Scientist: The target is a PemK/MazF family toxin from a type II toxin-antitoxin system of an unclassified Sphingomonas. Its sequence: MIVVGVSKRAAAQKPRPFLVVQSDVFSDHATISLCPLTSVMSDTNLFRVSLEASPETGLDRDSEIQVDKLETLDRNEIVKIIGTIPITTMTRVDDALRRWLEL

The starting antibody Fv, with each chain numbered sequentially: VH: EVQLVESGGGLVQPGRSLRLSCTTSGFEFSVRHMSWFRQAPGKGLEWVGFIRTKSQGSTAEYAAFVKGRFTISRDDSRSIAYLQMTSLKPEDTAVYYCSRYESYVFYYQYWGQGTLVTVSS VL: DILMTQTPLSLSVTPGQPASISCKSSQSLVNKYGNTNLYWYLQKPGQSPQLLIYEASNRASGVPERFSGSGSGTDFTLKIRRVEAEDVGVYYCMQALQFPITFGQGTKVEIK

Structure prediction before any mutation:
Amino acid sequence: MIVVGVSKRAAAQKPRPFLVVQSDVFSDHATISLCPLTSVMSDTNLFRVSLEASPETGLDRDSEIQVDKLETLDRNEIVKIIGTIPITTMTRVDDALRRWLEL
Amino acid sequence: EVQLVESGGGLVQPGRSLRLSCTTSGFEFSVRHMSWFRQAPGKGLEWVGFIRTKSQGSTAEYAAFVKGRFTISRDDSRSIAYLQMTSLKPEDTAVYYCSRYESYVFYYQYWGQGTLVTVSS
Amino acid sequence: DILMTQTPLSLSVTPGQPASISCKSSQSLVNKYGNTNLYWYLQKPGQSPQLLIYEASNRASGVPERFSGSGSGTDFTLKIRRVEAEDVGVYYCMQALQFPITFGQGTKVEIK
Repeated sequence: MIVVGVSKRAAAQKPRPFLVVQSDVFSDHATISLCPLTSVMSDTNLFRVSLEASPETGLDRDSEIQVDKLETLDRNEIVKIIGTIPITTMTRVDDALRRWLEL
Repeated sequence: EVQLVESGGGLVQPGRSLRLSCTTSGFEFSVRHMSWFRQAPGKGLEWVGFIRTKSQGSTAEYAAFVKGRFTISRDDSRSIAYLQMTSLKPEDTAVYYCSRYESYVFYYQYWGQGTLVTVSS
Repeated sequence: DILMTQTPLSLSVTPGQPASISCKSSQSLVNKYGNTNLYWYLQKPGQSPQLLIYEASNRASGVPERFSGSGSGTDFTLKIRRVEAEDVGVYYCMQALQFPITFGQGTKVEIK
């Protein structure tokens, strides 16, 4: 699930896209674990996963999921849901998370 | 510092054309959608149109009142958005603003100071 | 096109008192994900518009906590808990569910 969120801790407090990586089993939890998205492409970062702009993703630009920047927002910091990702991309995110966390 | 400056307004006769410019600086223009708004003297705000980034084909959306008379375009190399107005009518008299689209919400935080277009004989 | 109707069109408020502005849309502003596409802007005298509230209830950066937005479906409210002299201007609601983007007529707020 791709959401737009605003961290109250961030100086700019600017809306930006995130991928929710938290299990749906914990959907009533007060905080949500997610990875930010960026449209600034990297050619050397092993912990970035490419994601295309599409009607399904709700992105207006091709982006990279920054798995190494895993963070937490309060549920009330989520502004809106904009889309979903393909299962194959989510598998790549899962693999990148296992490498980042040494699991 | 983010800056937007509208220019090209003035007095024109009905039926004539005018091109407005929105000159921008302090940010990467090529990755930003842009909107035009207007406000007739003593009246409310009105959305004129919206132009997408080059990566999204530089496609535009327009308000119903435009009816093919206005065209929004962009020059990413110069960081300028344009509003080409044709077949101008007295009801097009307004201050015209440009503003930068900030994110996946219609969040228009940065606005120019506006340029006045007066359509009168 | 989605028609946006504001009431009142003019409001005189004693400093320190609350103010409330209503905005009604001709159709629901909720999209398929449950997101509410309603925005509030303020235009102070002689200035360009500034964003106050996005997606019905979220304050924009730098907006004082005395401003709050609420509402559902077609009925929305902007509240100012204690009006200050700097809050004078014209307030607009705006829908962004679909093109064309449309505004309410504006509500002029002034100090009496």

Which site are we considering?

Colleague: A patch of strands and loops, including target A53 to D62 and V79 to T84. All structures and outcomes here come from computation, not measurement.

Scientist: Is the mutant with heavy R32D and light S61M a stronger predicted binder than the start, our baseline?

Colleague: No, weaker. The edits reverse a CDR-H1 charge and enlarge a CDR-L2 side chain. Neither design docks convincingly, so contacts cannot explain the difference.

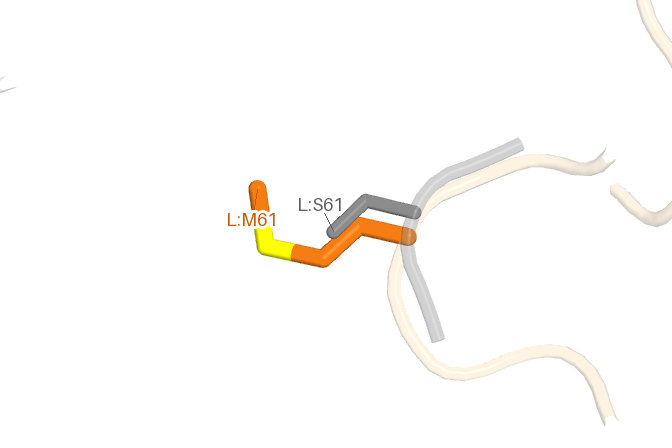
Light S61M, overlaid with no target residue nearby; close-ups show old side chains gray, new ones orange and target residues blue. Only one of the repeated predictions is pictured each time, with dashes for its possible hydrogen bonds; some don't hold up in repeat predictions, and the text doesn't count them.

Scientist: Would heavy Y104E and Y107W with light S61G mature affinity?

Colleague: No, predicted affinity erodes. CDR-H3 trades one ring for an acid and enlarges another, with placement still uncertain.

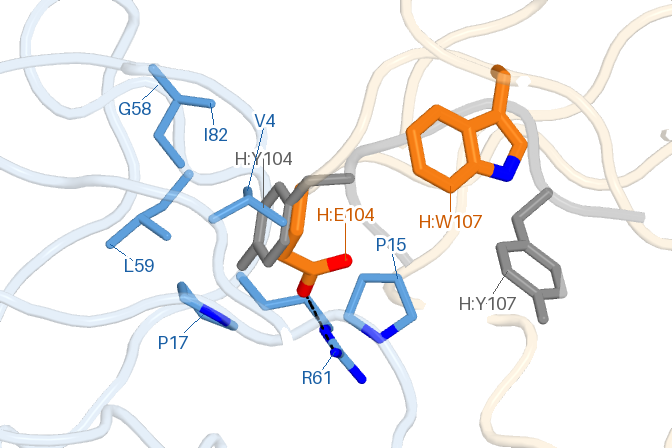
Heavy Y104E and Y107W with target V4, P15, P17 and I82.

Scientist: Do heavy R32Q and S103G with light N35R give the target a stronger partner?

Colleague: No, a weaker one is predicted. A positive charge moves from CDR-H1 to CDR-L1, and glycine may loosen CDR-H3. No dependable interface appears.

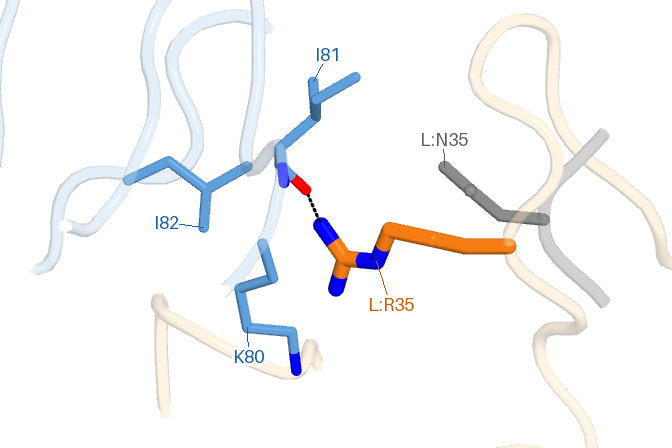
Light N35R, overlaid, with target K80, I81 and I82.

Scientist: Does heavy Y101R with light Y33K and N35S enhance binding?

Colleague: No, it reduces modelled binding. Basic side chains replace rings in CDR-H3 and CDR-L1, and docking stays unresolved.

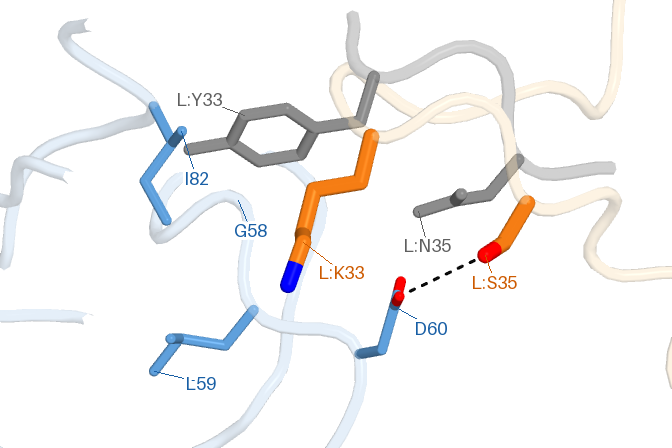
Light Y33K and N35S, overlaid, with target G58, L59, D60 and I82.

Scientist: Is heavy Q56K with light Y33L and N35A an upgrade?

Colleague: No, a predicted downgrade. CDR-H2 gains a charge and CDR-L1 loses polar groups, without any trustworthy contacts to interpret.

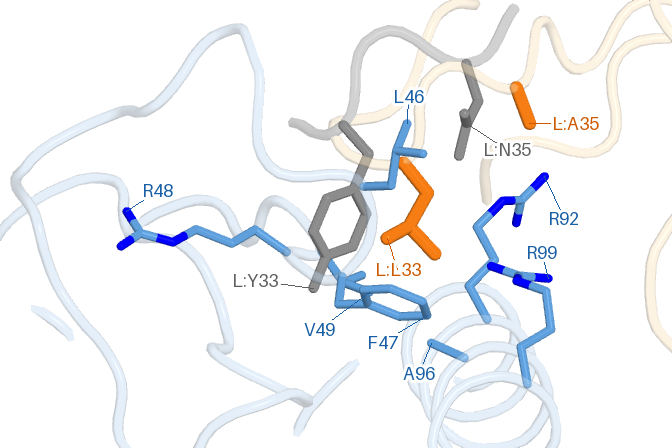
Light Y33L and N35A, overlaid, with target L46 to V49.

Scientist: Is the mutant with heavy V105F and Y108F stronger?

Colleague: No, it is expected to be weaker. A more hydrophobic CDR-H3 does not settle the pose here.

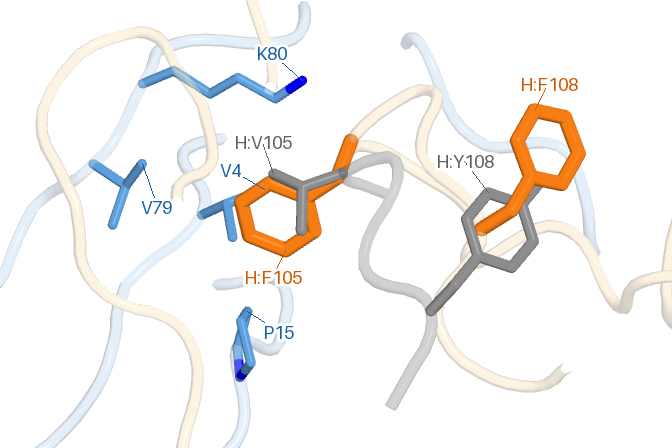
Heavy V105F and Y108F with target V4, P15, V79 and K80.

Scientist: Would heavy V31L with light Y33H and Y54I mature affinity?

Colleague: No, computed affinity erodes. The light chain loses tyrosines from CDR-L1 and the framework, but uncertain placement obscures the cause.

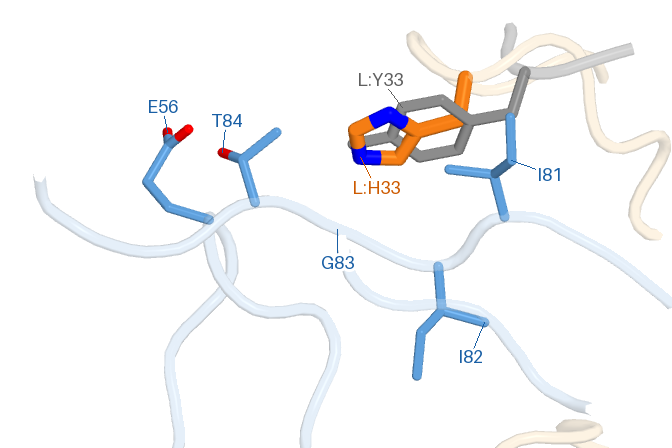
Light Y33H with target E56 and I81 to T84.

Scientist: Does heavy Y104P with light S61T make a stronger partner?

Colleague: No, a weaker one in the prediction. Proline restricts the CDR-H3 backbone and removes an aromatic surface; whether either matters is unclear.

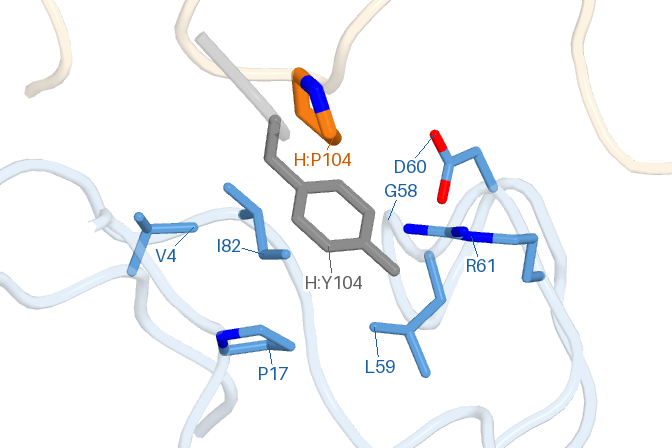
Heavy Y104P with target V4, P17, L59 and I82.

Scientist: Do heavy Q56Y and Y104I enhance binding?

Colleague: No, predicted binding drops. CDR-H2 gains a ring as CDR-H3 loses one, and the complex remains ill-defined.

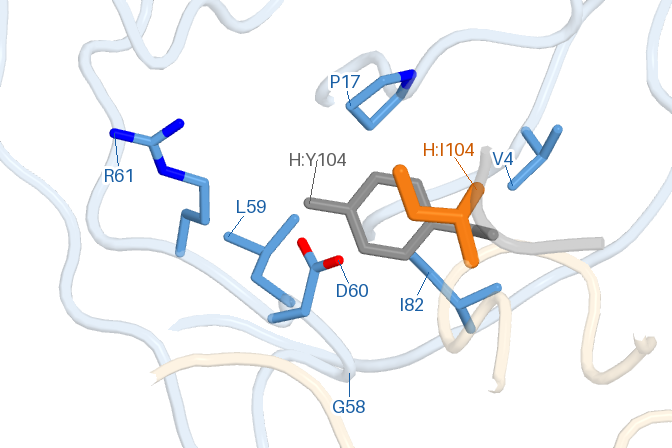
Heavy Y104I with target V4, P17, L59 and I82.

Scientist: Is heavy Y104F with light N35K an upgrade?

Colleague: No, a computed downgrade. The ring loses only its hydroxyl, but CDR-L1 also gains a charge. With no reliable pose, the start remains the baseline.

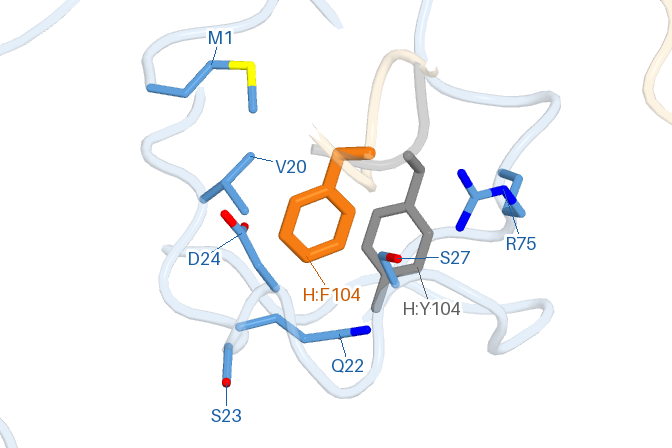
Heavy Y104F, overlaid, with target V20, Q22, S23 and D24.

Scientist: Is the mutant with heavy V31Y and S55D stronger?

Colleague: Yes, it is predicted stronger and becomes the baseline. A credible pose emerges, with heavy Y31 in CDR-H1 and D55 in CDR-H2 both against target R61. The aspartate forms a salt bridge with that arginine, plausibly outweighing repulsion from nearby target D62. Neither edit can take sole credit.

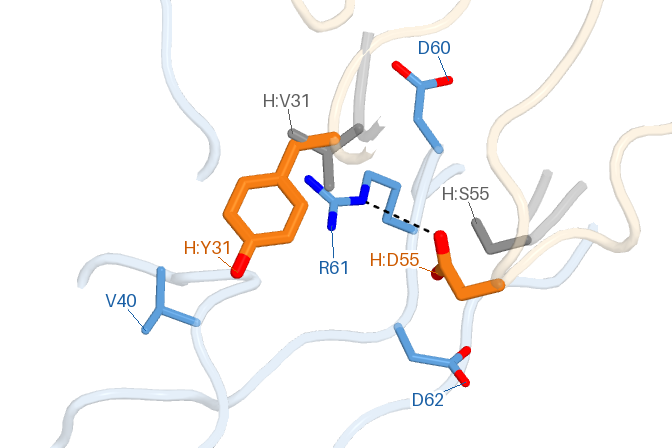
Heavy S55D and V31Y with target V40, D60, R61 and D62.

Scientist: Would heavy Q56Y, V105F and F106H mature affinity?

Colleague: Yes, predicted affinity matures, and all three carry forward. Heavy Q56 meets only target D60; tyrosine also covers A53, S54 and P55, hydrogen bonding to the backbone of S54 and L59. Heavy F105 extends valine's contact with target P15 to V79 and K80. Heavy H106 grazes K80, whereas F106 has no lasting contact.

Target D60 gains hydrogen bonds from heavy H33 and T53 and loses one from Y101, while heavy Y104 leaves target L59. The larger rings probably fill more surface, though Q56Y and V105F each appear in an earlier losing mutant, so context seems important.

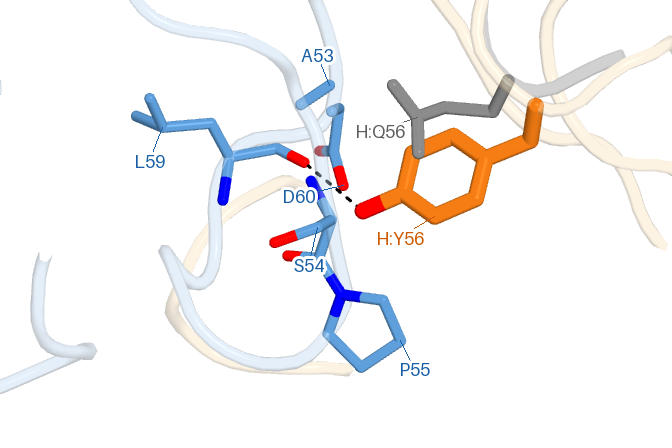
Heavy Q56Y, overlaid, with target A53, S54, P55, L59 and D60.

Scientist: Does heavy H33N with light E55I make a stronger partner?

Colleague: No, a far weaker one is predicted, with no reliable pose. In the baseline, heavy H33 hydrogen bonds to target D60, and light E55 forms a salt bridge with target K80. Asparagine may fall short, and isoleucine cannot pair with a charge. Either loss could be responsible.

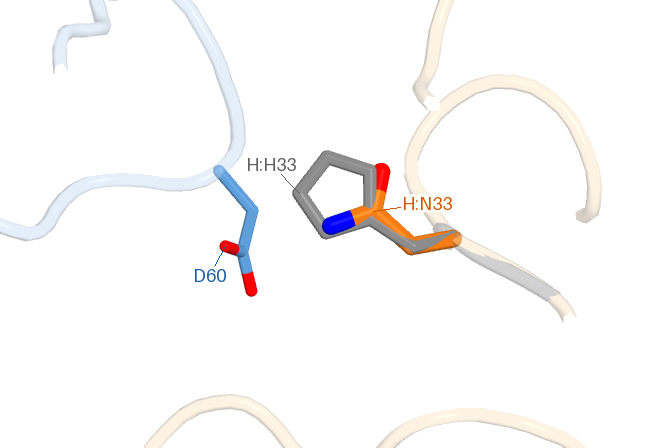
Heavy H33N, overlaid on the baseline pose, with target D60.

Scientist: Do heavy Y56D, Y101K and F105I enhance binding?

Colleague: No, modelled binding falls sharply and docking becomes uncertain. Heavy Y101 only brushes target D60, but the rings at 56 and 105 make broad contacts. Removing them probably costs that coverage, and aspartate at 56 could also repel D60.

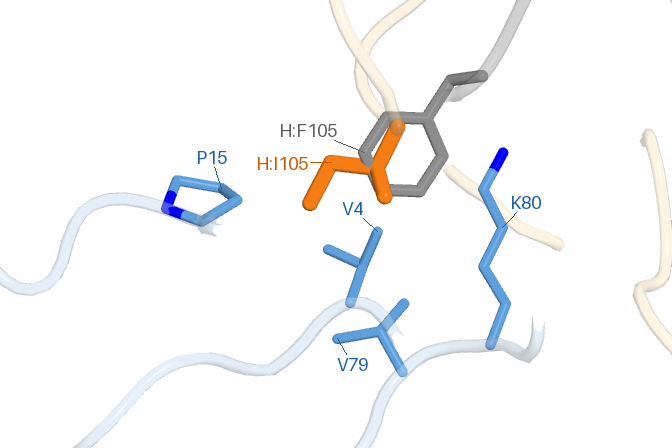
Heavy F105I with target V4, P15, V79 and K80.

Scientist: Is heavy D55E and Y56T with light N35R an upgrade?

Colleague: No, a large predicted downgrade, without a dependable pose. Heavy D55 hydrogen bonds to the backbone of target D62, a geometry that longer glutamate may upset. Threonine lacks the reach of heavy Y56. Light N35 lies against target K80, where arginine could bring repulsion. These possibilities cannot be separated.

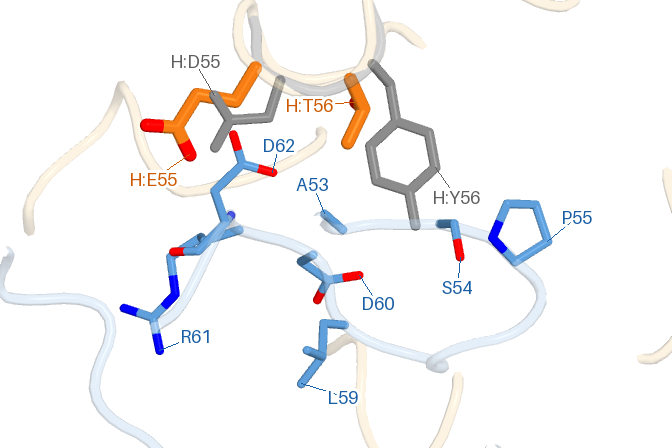
Heavy Y56T and D55E, overlaid on the baseline pose, with target A53 to P55 and L59 to D62.

Scientist: Is the mutant with heavy Y31D, R32Y and Y101R stronger?

Colleague: Yes, far stronger in the prediction, making it the baseline. Heavy D31 keeps tyrosine's contact with target R61 and adds a salt bridge. Heavy R101 turns a glancing contact with target D60 into another. Heavy 32 has no consistent contact before or after. Heavy S30 and T53 also gain contact with R61, and light Y33 reaches target T84.

Charge matching is the likely explanation. Yet Y101R and Y101K both occur in losing mutants, so a positive charge there may need the surrounding interface in place.

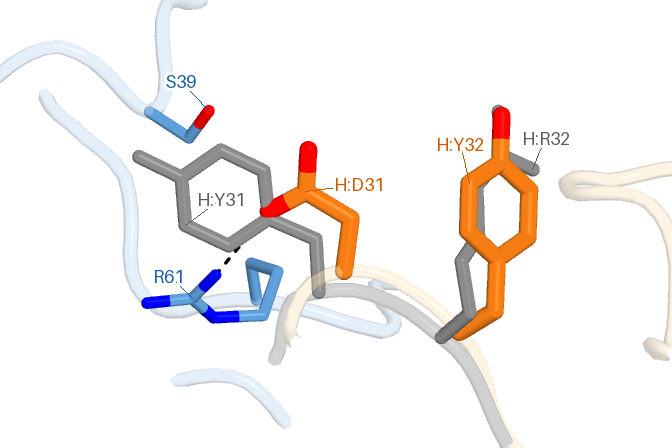
Heavy Y31D and R32Y with target S39 and R61.

Scientist: Would heavy T53R with light Y33W and E55D mature affinity?

Colleague: No, predicted affinity erodes steeply and the pose becomes unreliable. Heavy T53 hydrogen bonds to the backbone of target D60 and touches R61, which arginine might crowd or repel. Light Y33 lies along target I81 to T84, where tryptophan may fit poorly. Shortening light E55 could break its salt bridge with target K80. No single edit is isolated.

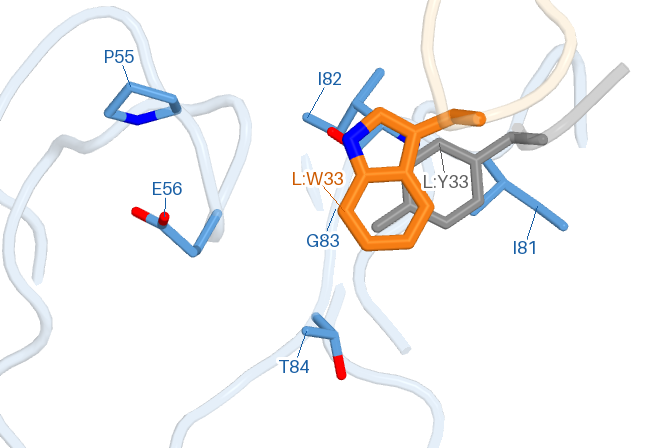
Light Y33W with target P55, E56 and I81 to T84.

Scientist: Which design comes out best overall?

Colleague: The one carrying heavy V31D, R32Y, S55D, Q56Y, Y101R, V105F and F106H relative to the start, with the light chain unchanged. It ranks far above the start and has a confidently predicted interface. Its sequence: VH: EVQLVESGGGLVQPGRSLRLSCTTSGFEFSDYHMSWFRQAPGKGLEWVGFIRTKDYGSTAEYAAFVKGRFTISRDDSRSIAYLQMTSLKPEDTAVYYCSRRESYFHYYQYWGQGTLVTVSS VL: DILMTQTPLSLSVTPGQPASISCKSSQSLVNKYGNTNLYWYLQKPGQSPQLLIYEASNRASGVPERFSGSGSGTDFTLKIRRVEAEDVGVYYCMQALQFPITFGQGTKVEIK

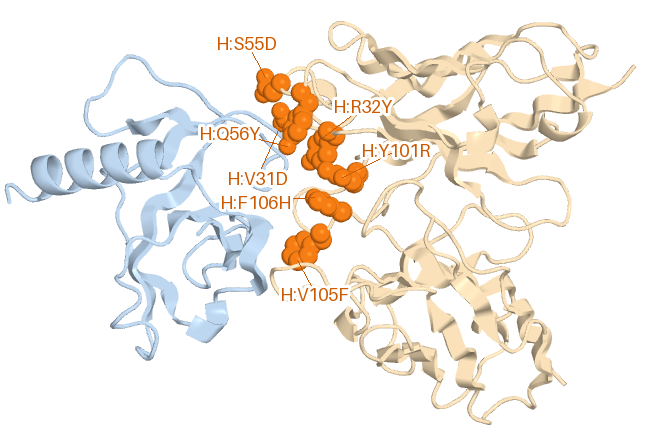
The final complex, with the target pale blue, the binder pale orange and side chains that differ from the start as orange spheres.

Scientist: So what does this target want from a binder?

Colleague: The predictions favor complementary charges at target D60 and R61. Aspartates at heavy 31 and 55 pair with R61, while heavy R101 pairs with D60, supported by hydrogen bonds from heavy H33 and T53. Target K80 takes a glutamate at light 55, with neutral light N35 alongside, hydrogen bonding to the backbone of I81.

They also favor aromatic coverage: heavy Y56 over target A53 to P55, heavy Y104 against V4, P17 and I82, heavy F105 against P15, V79 and K80, and light Y33 along I81 to T84.

They suggest avoiding smaller replacements for those rings, positive charges beside target R61 or K80, and changes in the length of the acids at heavy 55 and light 55. Because every mutant combines edits, each individual preference remains an inference.